Target, a nucleotidyltransferase substrate binding protein from Bilophila: MIISPCSLRAPHSALILFFNATDCLENALARPSLSALEKEGAARRFMFAADAGWKALKYFLEAAGSAPVPPTPPAVLSAAWRLHIIFDGHLWMDMLSRRSELVRDNTPETIGRVIEETRRRFMPEILRLRVWFQSHSPDALRAAPPSQPVAKKRTRPLDGGGALCDLPSTE

Starting nanobody, numbered sequentially: QVQLAESGGGLVQPGGSLRLSCSASGGISGFYEMGWYRQAPGKQRELVASIGLLFGDTTNYADSVKGRFTISRDNVEKRVYLEMNNLKPEDTAVYYCNAKSISGEYWGQGTQVTVSS

Backbone model:
């Protein structure tokens, strides 16, 4: 997999963290059966992805020159929703509520419920946001709309499929 | 500690109306969704109505109450209301206020609604 030859255009760390957290979560959930320990790991990866998602949105809004918003999940998600970056603000709030629940309650029952909810409800929206970030840059939103079509020249990078699955705690 | 307080329950004849009110200690600005659930004797608690508070005031109703019940909020009084019209005996239940924030889901103690001749 080839990173852009000009490192001056490397993605901001907030986007990298979100992409890596999403890939790690997707890999954990792709397994057909999870042991109790693997479920704890998947739950932790969900918590990282949920947190990294709203922080990536915060970065993107700031970099795009959007009006300042309070640096809180409700304010950032509301602004992203108004700009049609996310389609279901309630679902993102539910994700963050489940993250908070897992901080307080890591019993197998709670972990199992949140993992199943993640497979069914949250993962599709997380993946949609990843695709959205891969298709948009903050500079393009600040500038006049580009007149040139952006050709999809990139194949999926191999290192994207081998994303780091052991993310650091960002508390 | 968040506490939800319901009011407005009581006894009413079929076809009558009641208005339930819910308030939260510290106001409702910390919640992204509030709503009403009910539980009749021997039955499971079920959603009656909910209102989203952040992404446009989107409302959701159980099929059994659509057209008869209306959920709304009052930003000045910082309350959520359930207007219940054309009440039927099957609406008899304990009604619970529910609120969701990032930090948790919260429930009131419930208020009795009885629809009887």
């Amino acid at each position: 997999m080839i990173i852009s030859p000009c490192s001056l255009r490397a993605p901001h760390s907030a986007l990298i963290l979100f992409f890596n957290a999403t890939d790690c979560l997707e890999n954990a959930l792709a397994r057909p059966s999870l042991s109790a320990l693997e479920k704890e790991g998947a739950a932790r990866r969900f918590m990282f992805a949920a947190d990294a998602g709203w922080k990536a949105l915060k970065y993107f809004l700031e970099a795009a020159g959007s009006a300042p918003v309070p640096p809180t999940p409700p304010a950032v998600l509301s602004a992203a929703w108004r700009l049609h970056i996310i389609f279901d603000g309630h679902l993102w709030m539910d994700m963050l509520s489940r993250r908070s629940e897992l901080v307080r309650d890591n019993t197998p029952e709670t972990i199992g419920r949140v993992i199943e909810e993640t497979r069914r409800r949250f993962m599709p929206e997380i993946l949609r946001l990843r695709v959205w970030f891969q298709s948009h840059s903050p500079d393009a939103l600040r500038a006049a709309p580009p007149s040139q079509p952006v050709a999809k020249k990139r194949t999926r990078p191999l290192d994207g499929g081998g994303a780091l699955c052991d993310l650091p705690s960002t508390e | 500690q968040v506490q939800l307080a319901e009011s407005g329950g009581g006894l009413v004849q079929p076809g009558g109306s009641l208005r339930l009110s819910c308030s939260a200690s510290g106001g409702i600005s910390g919640f992204y969704e509030m709503g009403w659930y009910r539980q009749a004797p021997g039955k499971q608690r079920e959603l009656v109505a909910s209102i989203g508070l952040l992404f446009g005031d989107t409302t959701n109703y159980a099929d059994s109450v659509k057209g008869r019940f209306t959920i709304s909020r009052d930003n000045v009084e910082k309350r959520v209301y359930l207007e219940m019209n054309n009440l039927k005996p099957e609406d008899t239940a304990v009604y619970y206020c529910n609120a969701k924030s990032i930090s948790g889901e919260y429930w009131g103690q419930g208020t009795q609604v009885t629809v009887s001749s």

All structures and binding outcomes here were computed, and none was tested by experiment.

## Step 1: S103R

Swapping in S103R gave a weaker predicted binder. In CDR3, S103 had made a backbone hydrogen bond to target R104, but the variant could not be placed reliably. Bringing two arginines together may have been unfavorable in this setting.

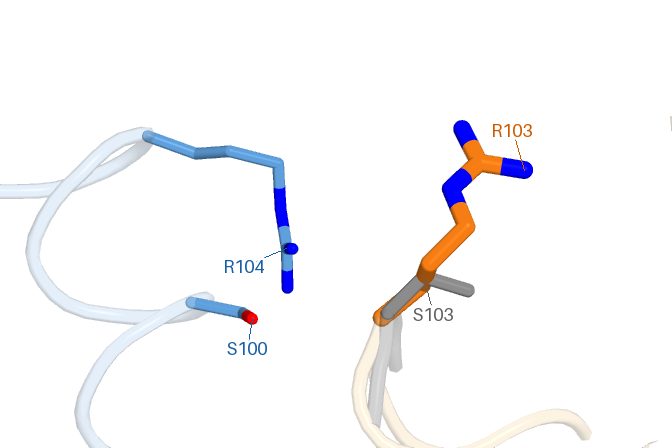
S103R laid onto the earlier pose near target S100 and R104, with the old side chain gray, the new one orange and target residues blue. Here and below, any dashes link polar atoms that lie close in one sampled model; only those that persist from model to model count as bonds in the text.

## Step 2: L54F

The L54F variant lost predicted affinity. L54, in CDR2, had rested against target P74 and M93. Phenylalanine left the binding position uncertain, perhaps because its ring fitted that surface less well than leucine.

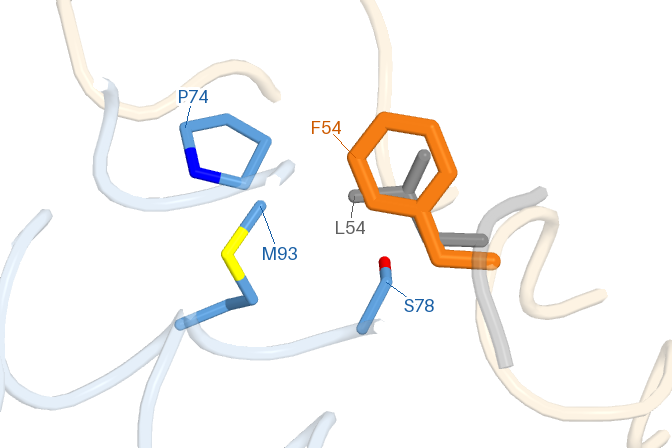
L54F beside target P74, S78 and M93.

## Step 3: Y32D+G52R+G104N

With Y32D+G52R+G104N in place, predicted engagement was worse than in the working design. Y32, in CDR1, had lain against target H90, M93, D94 and S97 and hydrogen-bonded to D94, while the two glycines only grazed the target. No dependable complex emerged. Aspartate might repel D94, though the edits could not be judged separately.

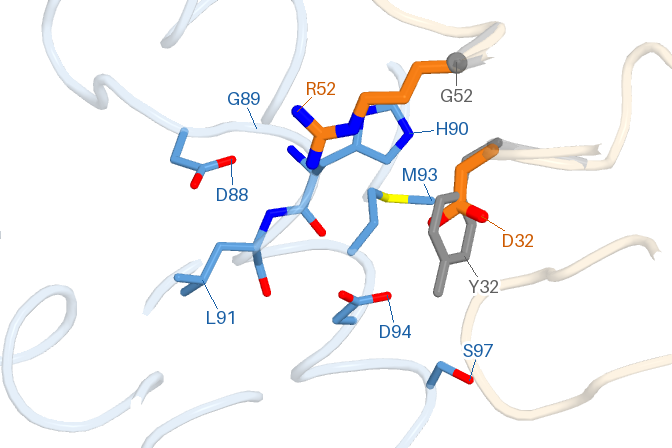
Y32D+G52R laid onto the earlier pose near target H90, M93, D94 and S97.

## Step 4: L54I+F55N+I102Y

After L54I+F55N+I102Y, predicted affinity decreased. Three nonpolar contacts changed at once: L54 on target P74 and M93, F55 on a patch including W81, and I102 on P73, P74, M93 and L96. The pose was unresolved, plausibly because so much packing was disturbed.

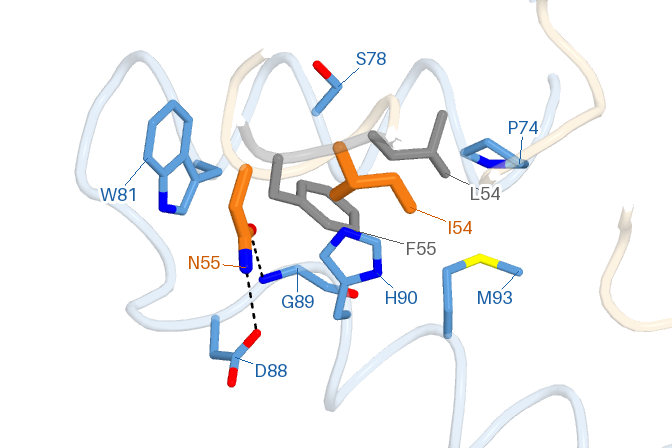
F55N+L54I near target P74, S78, W81, H90 and M93.

## Step 5: F55L

Swapping in F55L left a weaker predicted binder, with no settled position. The F55 ring had lain against target L77, S78, W81, G89, H90 and M93. Leucine is also hydrophobic, so the loss suggested that this patch needs the ring's size or flat shape.

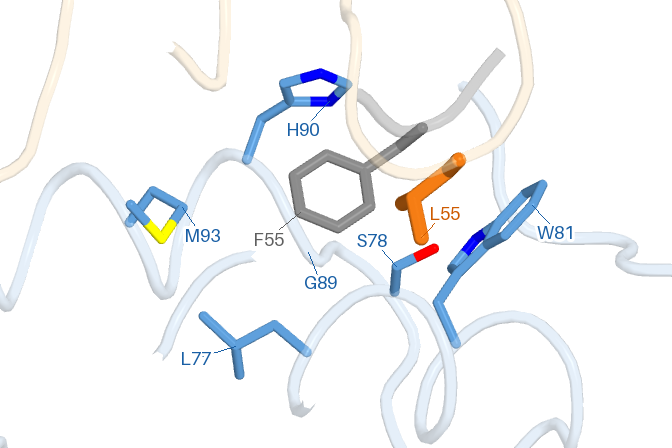
F55L among target L77, S78, W81, G89, H90 and M93.

## Step 6: E33S+G52R+S103R

The E33S+G52R+S103R variant gained a great deal of predicted affinity and became the working design. S33 gave up the glutamate's contact with target H90, and R52 now lay against that histidine. R103 kept the backbone hydrogen bond to target R104 despite their like charges. Binder Y32 gained a hydrogen bond to the M93 backbone, while L54 loosened from M93 and I102 from P74.

Both arginines had appeared in losing variants, so context evidently mattered. Shortening residue 33 may have made room for R52, but no edit could be credited alone.

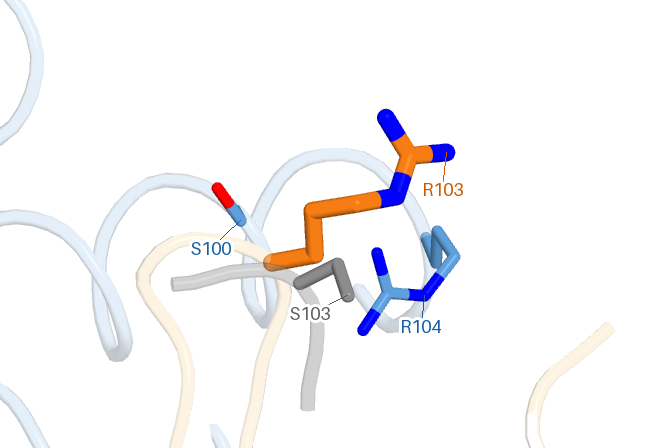
S103R beside target S100 and R104.

## Step 7: R52Y

With R52Y in place, the target was predicted to be engaged far worse. Tyrosine still lay against target H90, but binder Y32 lost its hydrogen bond to the M93 backbone. Touching H90 was apparently not enough, and arginine may also help position the neighboring loop.

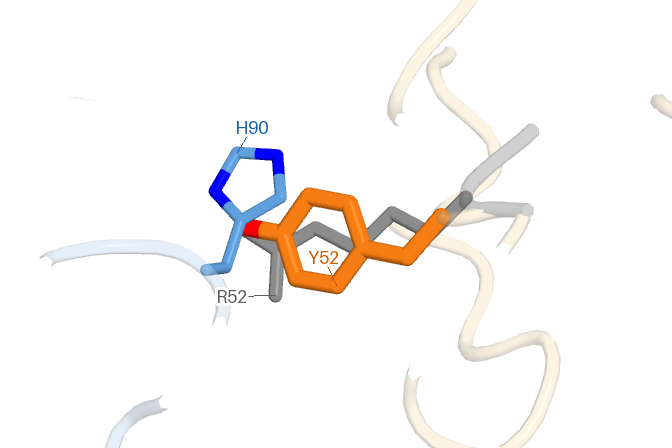
R52Y beside target H90.

## Step 8: Y32H+G56S+Y106W

Following Y32H+G56S+Y106W, predicted affinity fell sharply, and no trustworthy pose remained. Binder G56 had only brushed target W81, and Y106 had no lasting contact. The likeliest cost was therefore Y32, which had packed against and hydrogen-bonded to target M93 and D94.

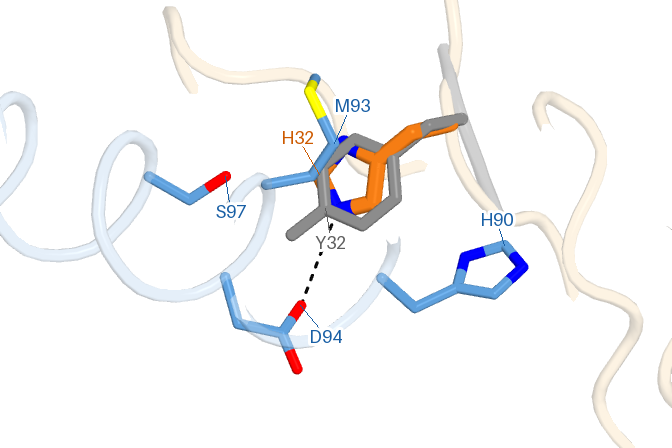
Y32H near target H90, M93, D94 and S97.

## Step 9: L54H+F55L+G104L

Swapping in L54H+F55L+G104L produced a much weaker predicted binder that could not be positioned reliably. L54 had been making only light contact, but F55L had already hurt alone. Replacing binder G104 may also have strained its backbone hydrogen bond to target S97.

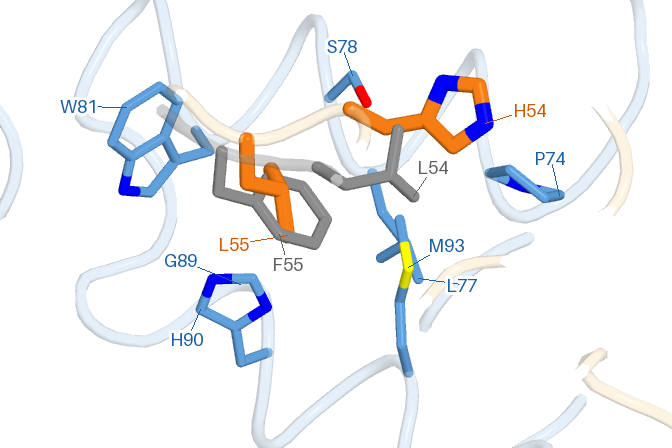
F55L+L54H near target P74, L77, W81, H90 and M93.

## Step 10: I102L+R103K+Y106V

The I102L+R103K+Y106V variant roughly kept its predicted affinity and was not carried forward. L102 preserved the packing on target P73, M93 and L96 and the backbone hydrogen bond to S100, and also reached P74. K103 retained the backbone bond to target R104 without the close approach of like charges. V106 stayed off the interface. Similar side chains on an intact backbone seemed to be tolerated.

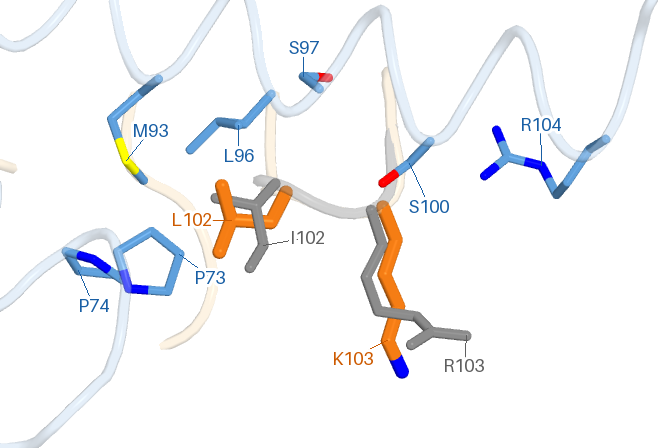
I102L+R103K near target P73, P74, M93, L96, S100 and R104.

## Step 11: Y32N+F55S+S101T

With Y32N+F55S+S101T in place, predicted engagement was far worse and the pose was indeterminate. Small polar residues replaced both rings that had covered target H90 and M93, probably removing too much packing. Any effect on binder S101's backbone hydrogen bond to target S97 could not be separated out.

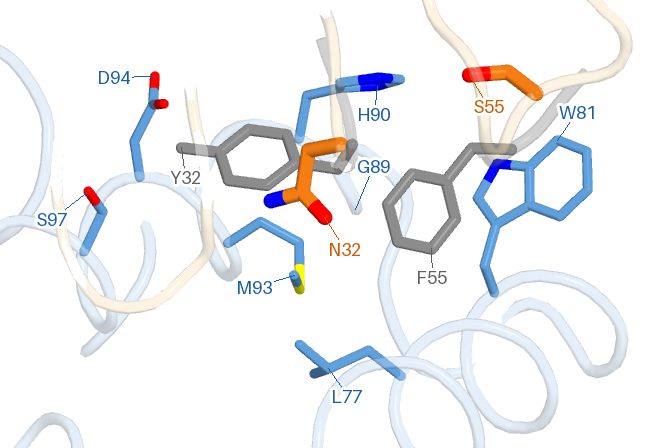
Y32N+F55S laid onto the earlier pose near target W81, H90, M93 and D94.

## Step 12: R52L+I102V+G104P

After R52L+I102V+G104P, predicted affinity dropped steeply, leaving no credible complex. The binder lost the arginine beside target H90 and shortened the side chain on P73, M93 and L96. Proline, which lacks an amide hydrogen, may also have broken binder residue 104's backbone bond to target S97.

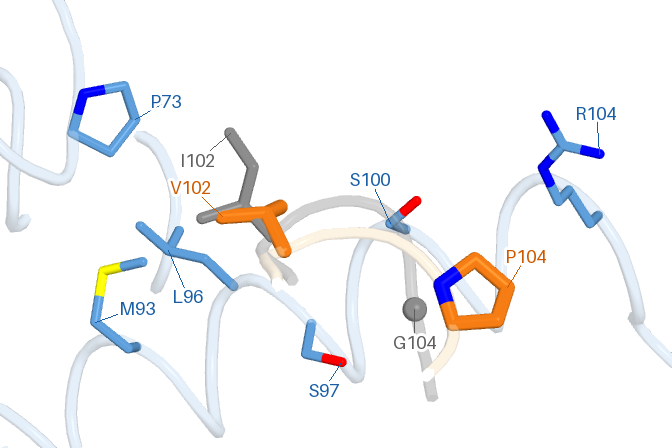
I102V+G104P near target P73, M93, L96, S97 and S100.

## Step 13: F55L+I102Q+E105Q

Swapping in F55L+I102Q+E105Q made a far weaker predicted binder with an uncertain placement. Besides removing the F55 ring, it put a polar amide where I102 had met nonpolar target P73, M93 and L96, probably a poor match. Binder E105 had only skimmed target S97.

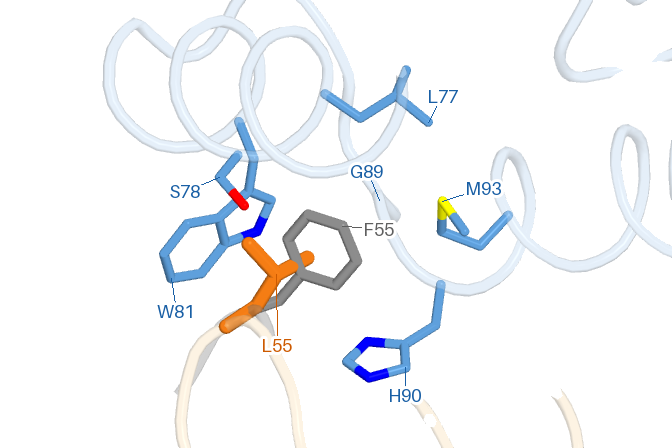
F55L near target L77, W81, H90 and M93.

## Step 14: L53I

The L53I variant gained predicted affinity and became the working design. In CDR2, L53 had scarcely reached target H90, whereas I53 made a backbone hydrogen bond to it. Binder I102 lost its packing on M93. Since the new bond used the backbone, isoleucine probably helped by adjusting the loop's shape.

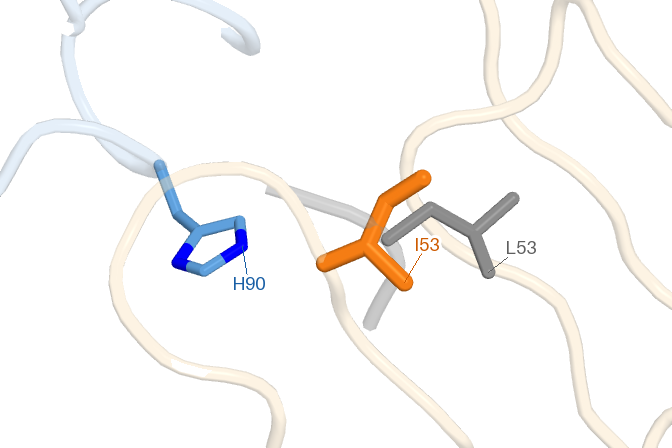
L53I beside target H90.

## Step 15: Y32H+I53V+Y106F

With Y32H+I53V+Y106F in place, predicted engagement was much worse. H32 touched only target M93, losing tyrosine's hydrogen bonds and its packing on H90. V53 lost the backbone bond to H90, and F106 lost a glancing contact with target R104. Binder K100 no longer formed a salt bridge with D94 or sat near target R98. I102 regained M93, apparently too little to offset the missing polar bonds.

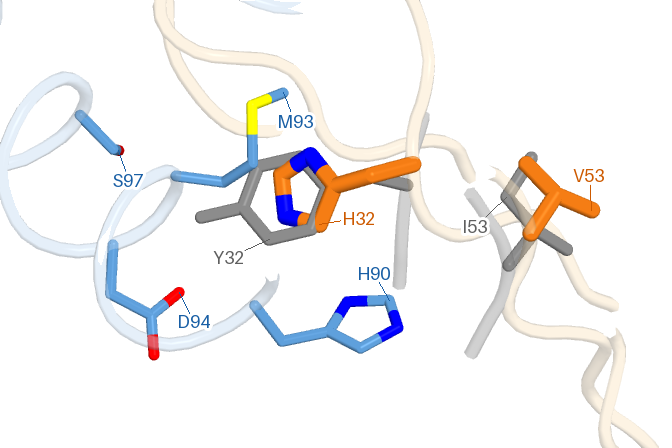
Y32H+I53V near target H90, M93, D94 and S97.

## Step 16: F55L+R103P+G104K

Following F55L+R103P+G104K, predicted affinity decreased greatly, and the binding position became unclear. Along with the F55 ring, two CDR3 residues with backbone hydrogen bonds were replaced: R103 had bonded to target R104, and G104 to target S97. Proline and the loss of glycine may have distorted that stretch.

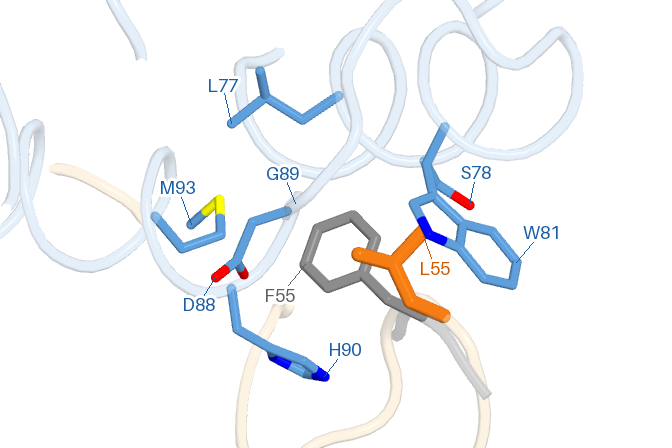
F55L near target L77, S78, W81, H90 and M93.

## Step 17: L54Q

Swapping in L54Q gave a weaker predicted binder. Q54 traded leucine's packing on target M93 for a hydrogen bond to S78 and a backbone bond to H90, and binder I102 regained M93. The added contacts did not explain the loss, though burying a polar amide may have been costly.

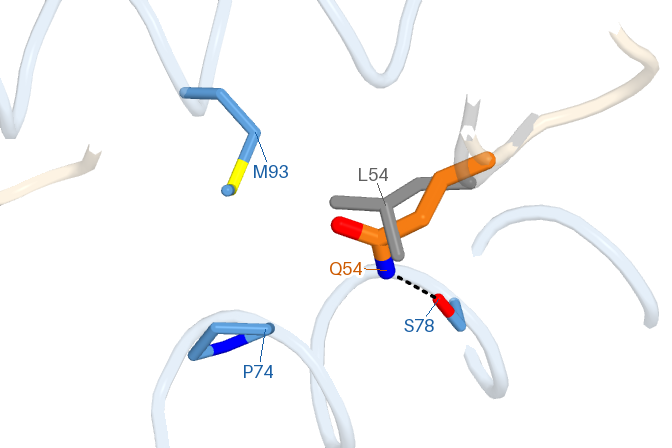
L54Q beside target P74, S78 and M93.

## The resulting design

The best design was that of step 14, carrying E33S+G52R+L53I+S103R. It was predicted to bind far better than the start, with moderate confidence in its interface.

Its sequence: QVQLAESGGGLVQPGGSLRLSCSASGGISGFYSMGWYRQAPGKQRELVASIRILFGDTTNYADSVKGRFTISRDNVEKRVYLEMNNLKPEDTAVYYCNAKSIRGEYWGQGTQVTVSS

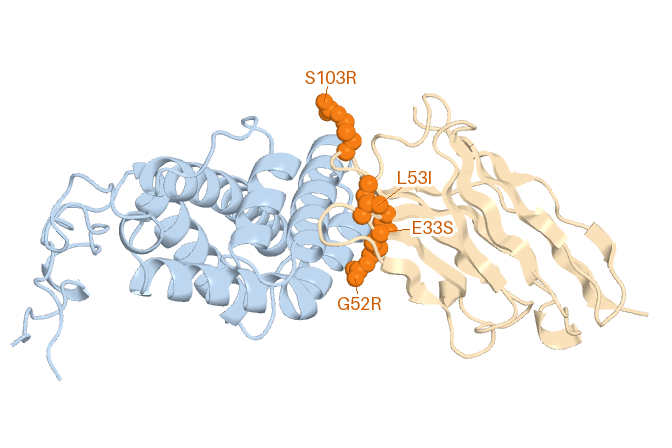
The final complex, with the target pale blue, the binder pale orange and the side chains changed from the start as orange spheres.

## What the target wants

On this helical surface, the predictions favor two aromatic anchors: binder F55 on the patch around target L77, W81 and M93, and Y32 against H90 and M93, hydrogen-bonding to M93 and D94. Every variant replacing either fared worse, although only F55 was changed alone. In CDR2 they favor R52 beside target H90, accompanied here by a small S33, then isoleucine at 53 and leucine at 54.

In CDR3, they favor isoleucine or leucine at binder position 102, against target P73 and L96, and an intact backbone at 101–105, bonding to target S97, S100, E101 and R104. Arginine or lysine suited binder position 103, though arginine hurt when introduced alone. Binder K100 and E105 formed modelled salt bridges with target D94 and R98, respectively.

The predictions argue against smaller replacements for the two anchors, tyrosine at 52, and phenylalanine or glutamine at 54. Prolines in CDR3 and replacements for binder G104 also look risky, though they appeared only alongside other edits.